The surface this binder covers is a mixed one. Strands supply aromatic and greasy side chains along with a few charged ones, and the neighbouring loops are rich in serine, proline and aspartate. It belongs to a YopX protein domain-containing protein from Hyphomicrobiales, and the binder is a nanobody, a single antibody domain that reaches its target mainly through three loops, the CDRs.

Target sequence: MKYYVSFQQFDKSIGRPIDNPSSSDFETDELGMLPAVGDYVHLEPLKDRDSPRYSGRVKSRLFTYYDDTRCGINIVVEENDDDKWGEVIKE

Starting binder sequence: QVQLQESGGGLVQAGSSLRLACAATGSISSDATMGWYRQAPGKQRGMVAIIESDGTAYYADSVKGRFTISRDNAKNTVYLQMNSLKPEDTATYYCHAYNYYLRDGIRMGTSYWGQGTQVTVSS

Structure prediction before any mutation:
Amino acid sequence: MKYYVSFQQFDKSIGRPIDNPSSSDFETDELGMLPAVGDYVHLEPLKDRDSPRYSGRVKSRLFTYYDDTRCGINIVVEENDDDKWGEVIKE
Amino acid sequence: QVQLQESGGGLVQAGSSLRLACAATGSISSDATMGWYRQAPGKQRGMVAIIESDGTAYYADSVKGRFTISRDNAKNTVYLQMNSLKPEDTATYYCHAYNYYLRDGIRMGTSYWGQGTQVTVSS
């Protein structure tokens, strides 16, 4: 099984996911490397650009099985005011 | 292989207007989603407006009714008309493109960013 991974961010102003501007889509055959719902993530910008990172928690994951060899994974990340970053990392 | 260049930023008084432009060059596809994001110091980047290839536009609540995004596909250029500017609109404004391609028949994308243009709104 090959996995085709996209990160999106949930935008509260429009109430839907939008493309995540910090990342590019990628493929992997290692599902266990992906964050789970509730995990805290930093999505770092591409190194050669003056863009900010996006940080949040995994809100949802959508698996689309196209056939027995190809699965798309859409991972939505959301920033929330009540996120407990201080309990996750020292700084 | 996509380059984005912003222009039109500046220092203006509250209540003024500015028009930002972002010219895309290189291998940008006609189905790319384009948009404007902004970042004030110490804050995470935030969506301001996005425009899909069919012209459908979305806006952050804080700018609805004041900002208008538009797209000229012949020039590969996206615009942000900013009216009734407020001091809280002060930020670096970044052009963004999410350019699509096929990988094994799956539609995938890559983010591209401009270098940013400063907008400063004094009270």
């Amino acid at each position: 099984m090959k996995y085709y991974v996209s990160f999106q961010q949930f935008d509260k102003s429009i109430g839907r996911p939008i493309d995540n501007p910090s990342s590019s889509d990628f493929e992997t055959d290692e599902l266990g490397m992906l964050p789970a719902v509730g995990d805290y993530v930093h999505l770092e910008p591409l190194k050669d650009r003056d863009s900010p990172r996006y940080s949040g928690r995994v809100k949802s994951r959508l698996f689309t099985y196209y056939d027995d060899t190809r699965c798309g994974i859409n991972i939505v990340v959301e920033e929330n005011d009540d996120d407990k970053w201080g309990e996750v990392i020292k700084e | 292989q996509v380059q984005l260049q912003e222009s039109g930023g500046g220092l203006v008084q509250a209540g003024s207007s500015l028009r930002l432009a972002c010219a895309a060059t290189g291998s940008i596809s006609s189905d790319a989603t384009m948009g404007w994001y902004r970042q004030a110091p110490g804050k995470q980047r935030g969506m301001v407006a996005i425009i899909e290839s069919d012209g459908t536009a979305y806006y952050a609540d804080s700018v609805k009714g004041r900002f208008t995004i538009s797209r000229d596909n012949a020039k590969n250029t996206v615009y942000l008309q900013m009216n009734s500017l407020k001091p809280e609109d002060t930020a670096t404004y970044y052009c963004h493109a999410y350019n699509y391609y096929l990988r094994d028949g799956i539609r995938m994308g890559t983010s591209y960013w401009g270098q940013g243009t400063q907008v400063t709104v004094s009270s």

Residues are numbered sequentially along each chain as shown. Everything here is computed, structures and outcomes alike: predicted interface scores, not measured affinities, decide how each trial is labelled, and whether any of these designs really binds is unknown.

In the starting model, CDR3 does most of the touching. Binder I106 and M108 lie against target Y4, binder R103 pairs with target E27, and binder G109 runs its backbone alongside target D25. Further along, binder S111 and W113 meet target P21. CDR2 adds I50 on target I18 and E52 in a salt bridge with target R16. Each trial changes the incumbent, the best design so far, and is compared with it.

## Trial 1: G109F

Binder G109 sits in CDR3 with no side chain. Its backbone hydrogen-bonds to both the backbone and the side chain of target D25. The replacement puts a large aromatic ring there.

G109F is predicted to impair binding severely, so the starting design remains the incumbent. The model finds no dependable placement for the variant, so no new contacts can be read. The likely problem is bulk, where glycine had let the chains run close.

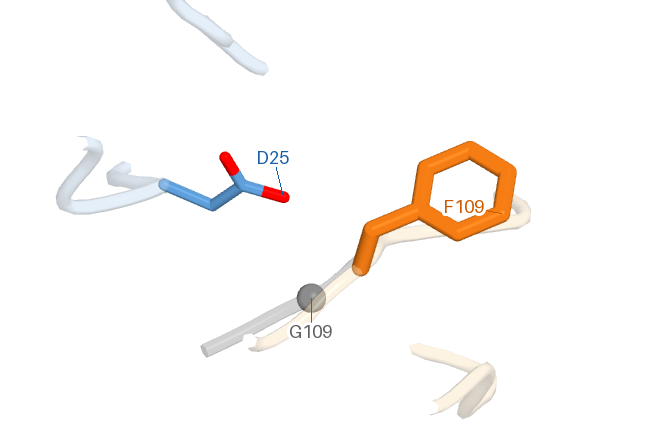
Close-up of G109F beside target D25, with the old side chain gray, the new one orange and the target's residue blue. The close-ups each come from a single predicted structure, whose polar contacts are dashed; the text follows the consensus of the predictions, so the two can differ.

## Trial 2: G109E

The same glycine is replaced again, this time by glutamate, which is long, flexible and negatively charged. The backbone bonds to target D25 are again what is at stake.

By the score, this variant is far inferior, and the incumbent stays. Once more the predicted arrangement is too uncertain to interpret. Added bulk probably hurts here too, and a negative charge near acidic D25 may add to it.

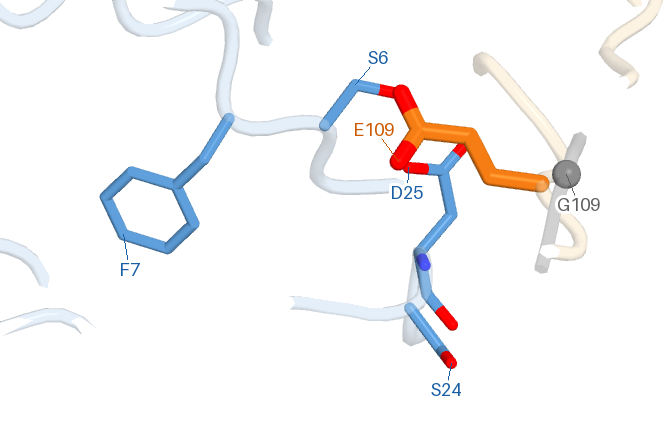
G109E, laid onto the earlier design's pose, near target S6, F7, S24 and D25.

## Trial 3: S111Y

Binder S111, late in CDR3, uses its small side chain to hydrogen-bond to the backbone of target N20 and also rests on target P21. Tyrosine keeps a hydroxyl but adds a broad aromatic ring.

The replacement is predicted to improve binding, and S111Y joins the incumbent. Y111 gives up the N20 bond and spreads over target P21, S22 and S23. Nearby, the side chains of binder H96 and Y98 gain hydrogen bonds to the backbones of target P21 and S23, and binder T110 gains one to target S24. The larger contact area plausibly explains the gain, since an aromatic ring suits a proline surface.

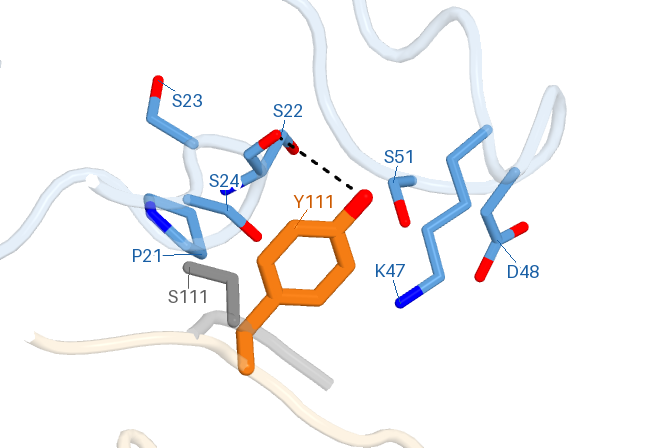
S111Y among target P21, S22, S23, S24, K47, D48 and S51.

## Trial 4: I106E

Binder I106, in the middle of CDR3, is a greasy side chain lying against target Y4, Y66 and R70. The replacement is glutamate, similar in reach but charged.

I106E is predicted to be very harmful, and the incumbent is unchanged. The modelled complex loses its definition, leaving no reliable contacts to describe. A charged group is probably a poor substitute for a greasy one between two tyrosines, even with target R70 close by.

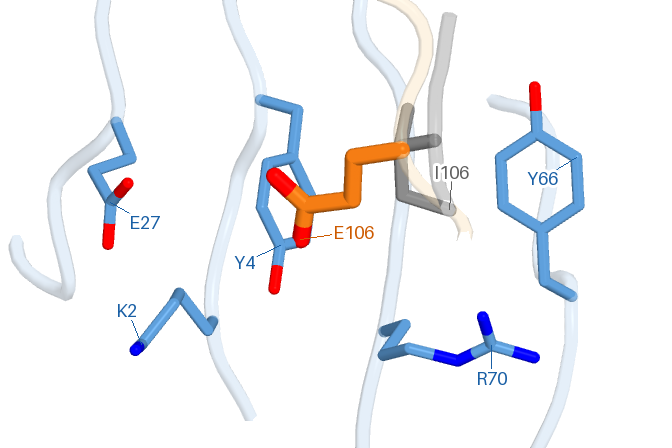
I106E, laid onto the earlier design's pose, near target K2, Y4, E27, Y66 and R70.

## Trial 5: I106D

Aspartate now takes the same position. It carries the same charge as glutamate on a shorter side chain, and it would replace the same packing on target Y4, Y66 and R70.

This replacement, too, is predicted to diminish binding greatly; the incumbent holds. The prediction does not settle on how the two chains meet. Shortening the acid brings no rescue, which fits the idea that charge itself is unwelcome here.

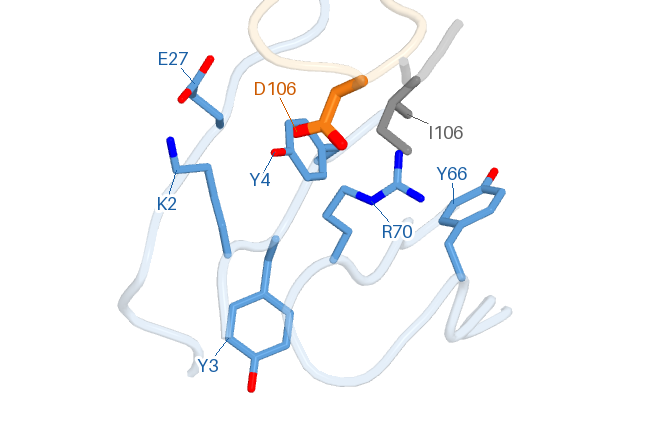
I106D, laid onto the earlier design's pose, near target K2, Y3, Y4, E27, Y66 and R70.

## Trial 6: Y100E, R103M and T110S

Three CDR3 residues change together. Binder Y100 hydrogen-bonds to target D19, R103 packs on target E27 and forms a salt bridge with it, and T110 hydrogen-bonds to target S24. They become glutamate, methionine and serine.

The combination is far inferior by the score and is not carried forward. Its pose cannot be trusted, so the individual contacts are unknown. Y100E would place a negative charge near acidic D19 and R103M would remove a charge pair, so either could contribute, but the trial cannot divide the blame.

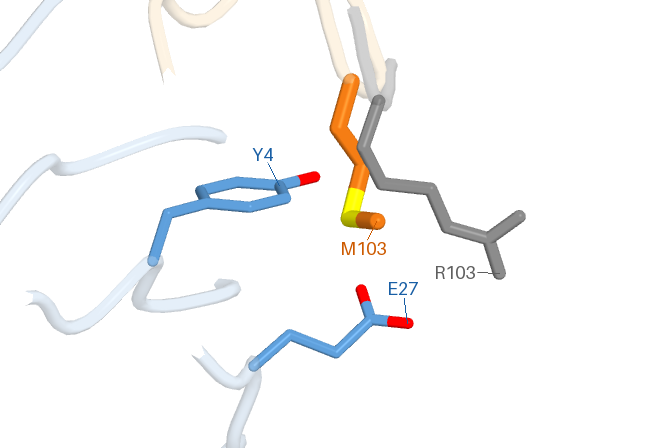
R103M, one of the three replacements, near target Y4 and E27.

## Trial 7: Y98R

Binder Y98, early in CDR3, packs on target D19, hydrogen-bonds to target D25 and reaches the backbone of target S23. Arginine is also long, but it carries a positive charge.

Y98R is predicted to boost binding, and it becomes part of the incumbent. R98 keeps the packing on D19 and the bond to the S23 backbone, and now forms salt bridges with both D19 and D25. Binder Q44 also gains contacts with target P52 and the backbone of R53, while the backbone of Y111 bonds to target K47. Opposite charges are the likely reason: two aspartates face one arginine.

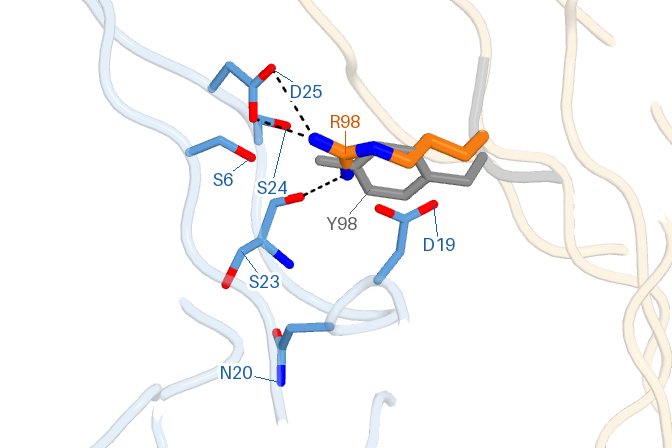
Y98R among target S6, D19, N20, S23, S24 and D25.

## Trial 8: G109P

Binder G109 still makes its backbone bonds to target D25. Proline adds a compact ring that ties the side chain back to the backbone.

The result is predicted to be strongly harmful, and the incumbent stays. No convincing arrangement emerges from the model. Proline is smaller than phenylalanine but stiffer, and that rigidity probably suits this stretch no better than bulk does.

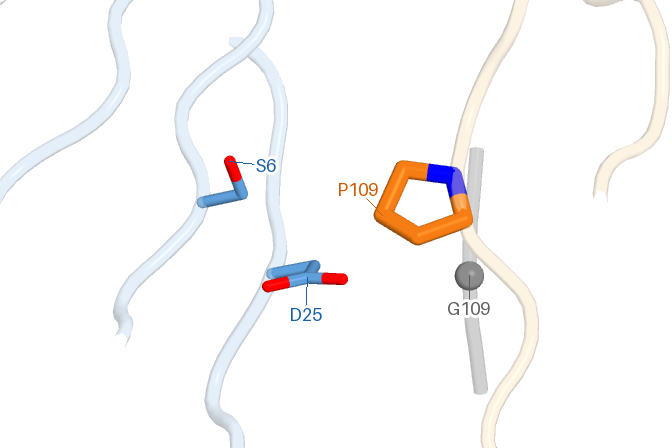
G109P near target S6 and D25.

## Trial 9: G109F

Phenylalanine returns to position 109, now in an incumbent that carries Y111 and R98. The glycine's contacts with target D25 are the same as before.

Even in the improved background, G109F is predicted to impair binding by a wide margin, and it is dropped. The placement is again unreliable. The other two changes evidently do not make room for the ring, consistent with a limit on size at this position.

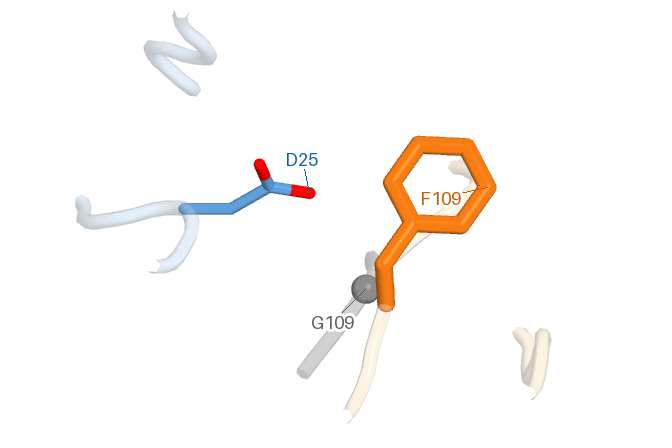
G109F, in the later background, beside target D25.

## Trial 10: D104G

Binder D104, in CDR3, packs on target Y4 and hydrogen-bonds to it. Its backbone bonds to target R70, and its negative charge lies close to that of target E27. Glycine removes the whole side chain.

The replacement is predicted to be harmless, scoring about level with the incumbent, which is kept. G104 retains only the backbone bond to R70. Elsewhere, binder E52 forms a salt bridge with target R16, while I50 loses its packing on target I18. Losing the Y4 contacts may be offset by removing the like charge near E27.

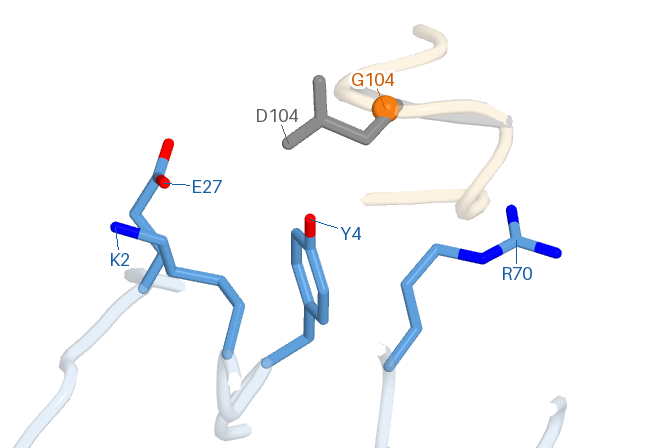
D104G near target K2, Y4, E27 and R70.

## Trial 11: M108S

Binder M108, in CDR3, lays a long, greasy side chain over target Y4, D25 and F26. Serine is much shorter and polar.

M108S is far inferior by the score, and the incumbent remains. S108 has only a marginal contact with D25. Binder E52 pairs with target R16 and R103 packs on target Y4, but I50 comes away from target I18. The lost greasy contact with two aromatic residues is the probable cause.

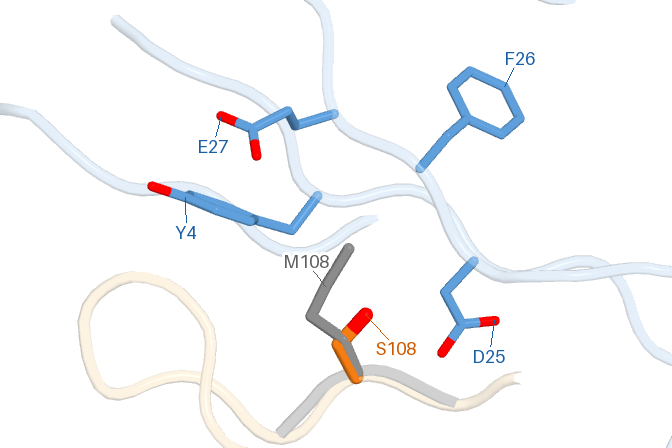
M108S near target Y4, D25, F26 and E27.

## Trial 12: R103L

Binder R103 packs on target E27 and forms a salt bridge with it. Leucine gives up the charge for a greasy side chain.

The score barely moves: R103L is predicted to be neutral, and the incumbent is retained. L103 packs on both target Y4 and E27. New contact with the aromatic Y4 may compensate for the lost charge pair.

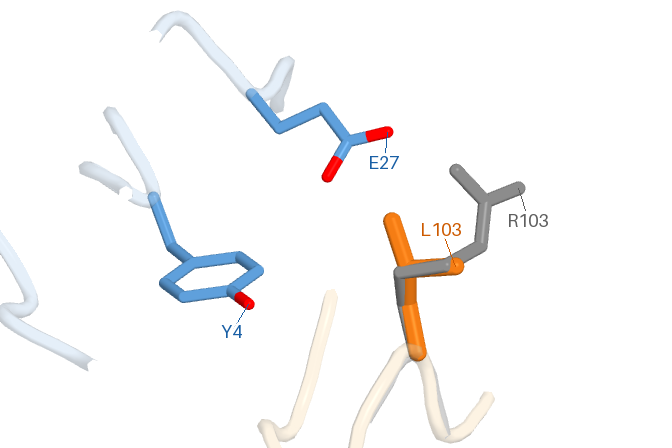
R103L near target Y4 and E27.

## Trial 13: Y111A

Binder Y111 now packs on target P21, S22, S23, K47 and D48. Its side chain bonds to the backbone of S22, and its own backbone bonds to K47. Alanine cuts the side chain back to a stub.

Y111A is predicted to diminish binding, so tyrosine stays in the incumbent. A111 keeps just a backbone bond, now to target S24. The contacts of binder Q44 with target P52 and R53 disappear, as does T110's bond to S24. Loss of the broad aromatic surface is the simplest reading.

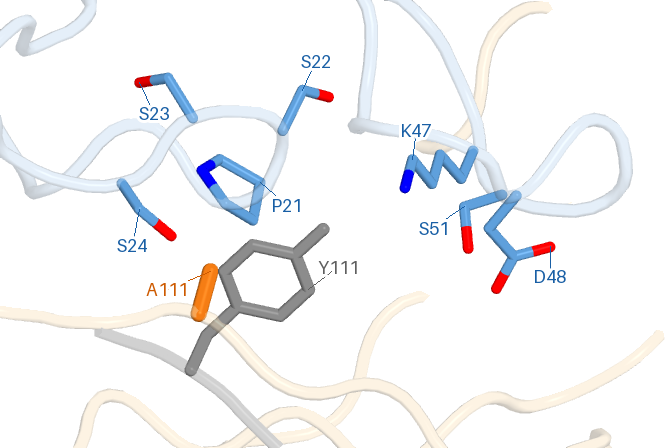
Y111A among target P21, S22, S23, S24, K47, D48 and S51.

## Trial 14: I50G

Binder I50, in CDR2, packs on target I18, one greasy side chain against another. Glycine leaves nothing to fill that space.

By the score the variant is inferior, and the incumbent is unchanged. G50 has no lasting contact with the target. Binder Y58 shifts onto I18, T33 bonds to target D19 and E52 pairs with target R16, while Q44 loses its contacts and Y58 its bond to R16. The new contacts apparently do not make up for the missing greasy one.

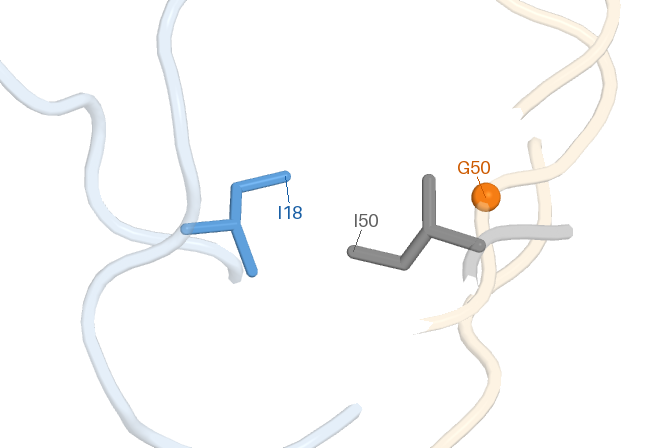
I50G near target I18.

## Trial 15: G109K

Lysine now replaces binder G109. It is long like glutamate but positively charged, so it could pair with target D25, which the glycine's backbone already contacts.

G109K is predicted to be severely harmful, and the incumbent stands. Yet K109 keeps both backbone bonds, adds a salt bridge with D25 and hydrogen-bonds to target S6. Binder I50 loses target I18, and Y58 loses its contacts with I14 and R16. These losses seem too modest for so large a drop, so the contacts do not fully explain it.

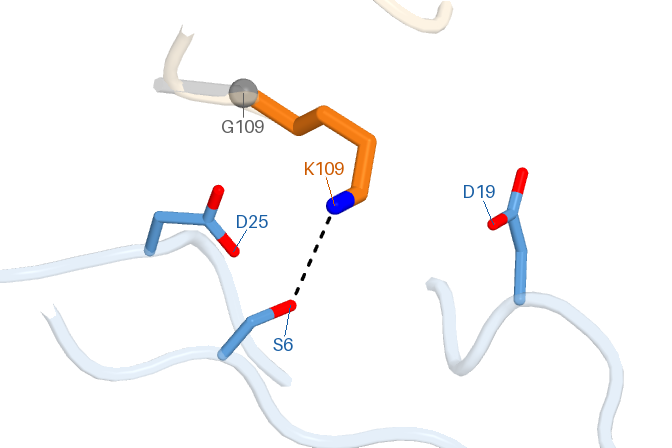
G109K near target S6, D19 and D25.

## Trial 16: R98T, I106E and Y111Q

Three CDR3 residues change at once. Binder R98 holds target D19 and D25 by salt bridges, I106 packs on target Y4, Y66 and R70, and Y111 covers the loop around target P21. Their replacements are threonine, glutamate and glutamine.

The set is predicted to impair binding drastically and is discarded. The model offers no firm pose to examine. I106E was very harmful alone in an earlier background, so it may weigh heavily here, but the separate effects of R98T and Y111Q remain unknown.

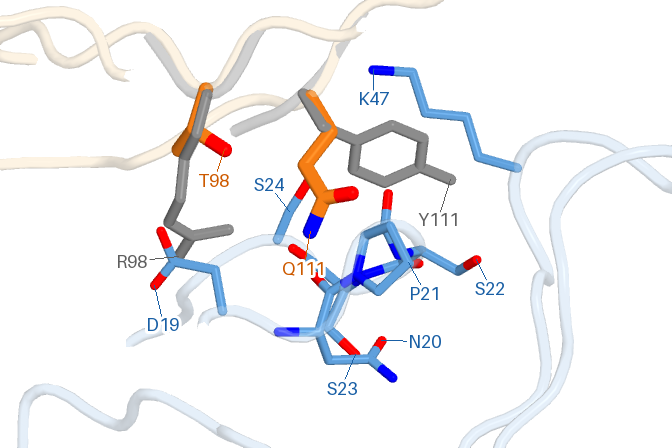
Y111Q and R98T, laid onto the earlier design's pose, near target D19, N20, P21, S22, S23, S24 and K47.

## Trial 17: I106P

Binder I106 still packs on target Y4, Y66 and R70. Proline is also greasy, but smaller and more rigid.

I106P is far inferior by the score; isoleucine is kept. The whole binder shifts, and P106 no longer holds any target residue. Binder Y37 and R45 lose their packing on target P21 and P52, while H96 and Y37 pick up hydrogen bonds at target D19. Proline's stiffness may prevent the loop from keeping its earlier shape.

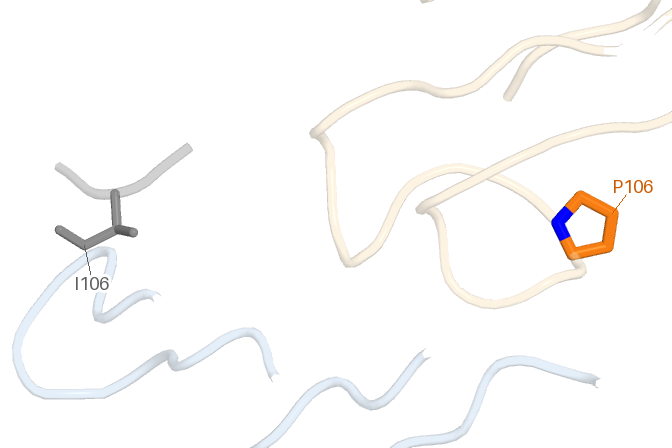
I106P, with the old binder laid onto the new pose and no target residue close enough to be drawn.

## Trial 18: E52Y, R103Y and I106V

One CDR2 and two CDR3 residues change together. Binder E52 has no steady contact in the incumbent, R103 pairs with target E27, and I106 packs on target Y4, Y66 and R70. They become tyrosine, tyrosine and valine.

The trio is predicted to improve binding, and all three replacements are carried forward. Y103 packs on target Y4 and E27 and hydrogen-bonds to E27. V106 stays on Y4 and Y66 but leaves R70, and Y52 only grazes R16, P17 and I18. Added aromatic contact may help, though the trial cannot say which replacement matters.

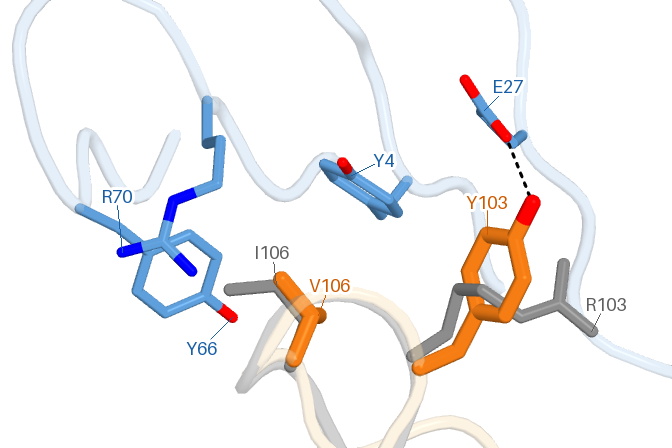
I106V and R103Y near target Y4, E27, Y66 and R70.

## What this target wants from a binder

The best design overall is the one from trial 18, carrying E52Y, Y98R, R103Y, I106V and S111Y. It is predicted to be far superior to the starting design.

Final binder sequence: QVQLQESGGGLVQAGSSLRLACAATGSISSDATMGWYRQAPGKQRGMVAIIYSDGTAYYADSVKGRFTISRDNAKNTVYLQMNSLKPEDTATYYCHARNYYLYDGVRMGTYYWGQGTQVTVSS

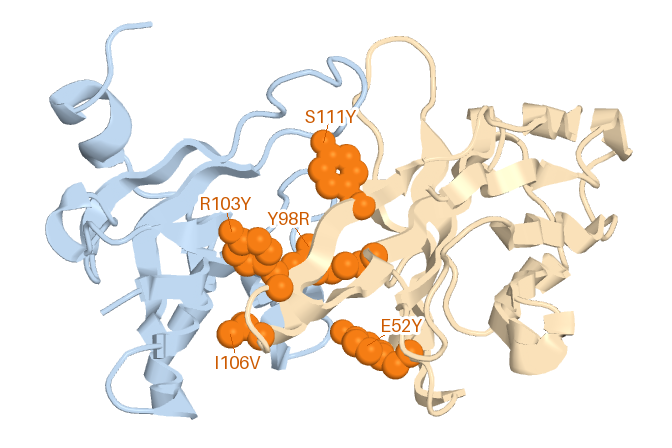
The whole final complex, with the target pale blue, the binder pale orange and the side chains that differ from the start shown as orange spheres.

The predictions favor a CDR3 that matches each part of this surface with a different chemistry. Against target Y4 and Y66, position 106 wants a greasy, flexible side chain. Isoleucine works and valine is accepted within a successful trio, while acids and proline are best avoided. Position 108 also favors greasy length, with methionine far ahead of serine.

Beside target D25, position 109 should stay glycine. Phenylalanine, glutamate, proline and lysine all score far worse, so neither charge nor size offers an evident way around it. Close by, position 98 favors arginine, which can pair with target D19 and D25.

Over the loop at target P21 to S23, position 111 favors tyrosine's broad ring above serine or alanine. In CDR2, position 50 should keep a greasy side chain for target I18.

Other positions are more forgiving or less certain. Near target E27, position 103 tolerates leucine in place of arginine, and tyrosine appears there only as part of the winning trio. Position 104 can lose its side chain at little predicted cost. The effects of changes at 52, 100 and 110 remain open, because those residues were only ever replaced in company.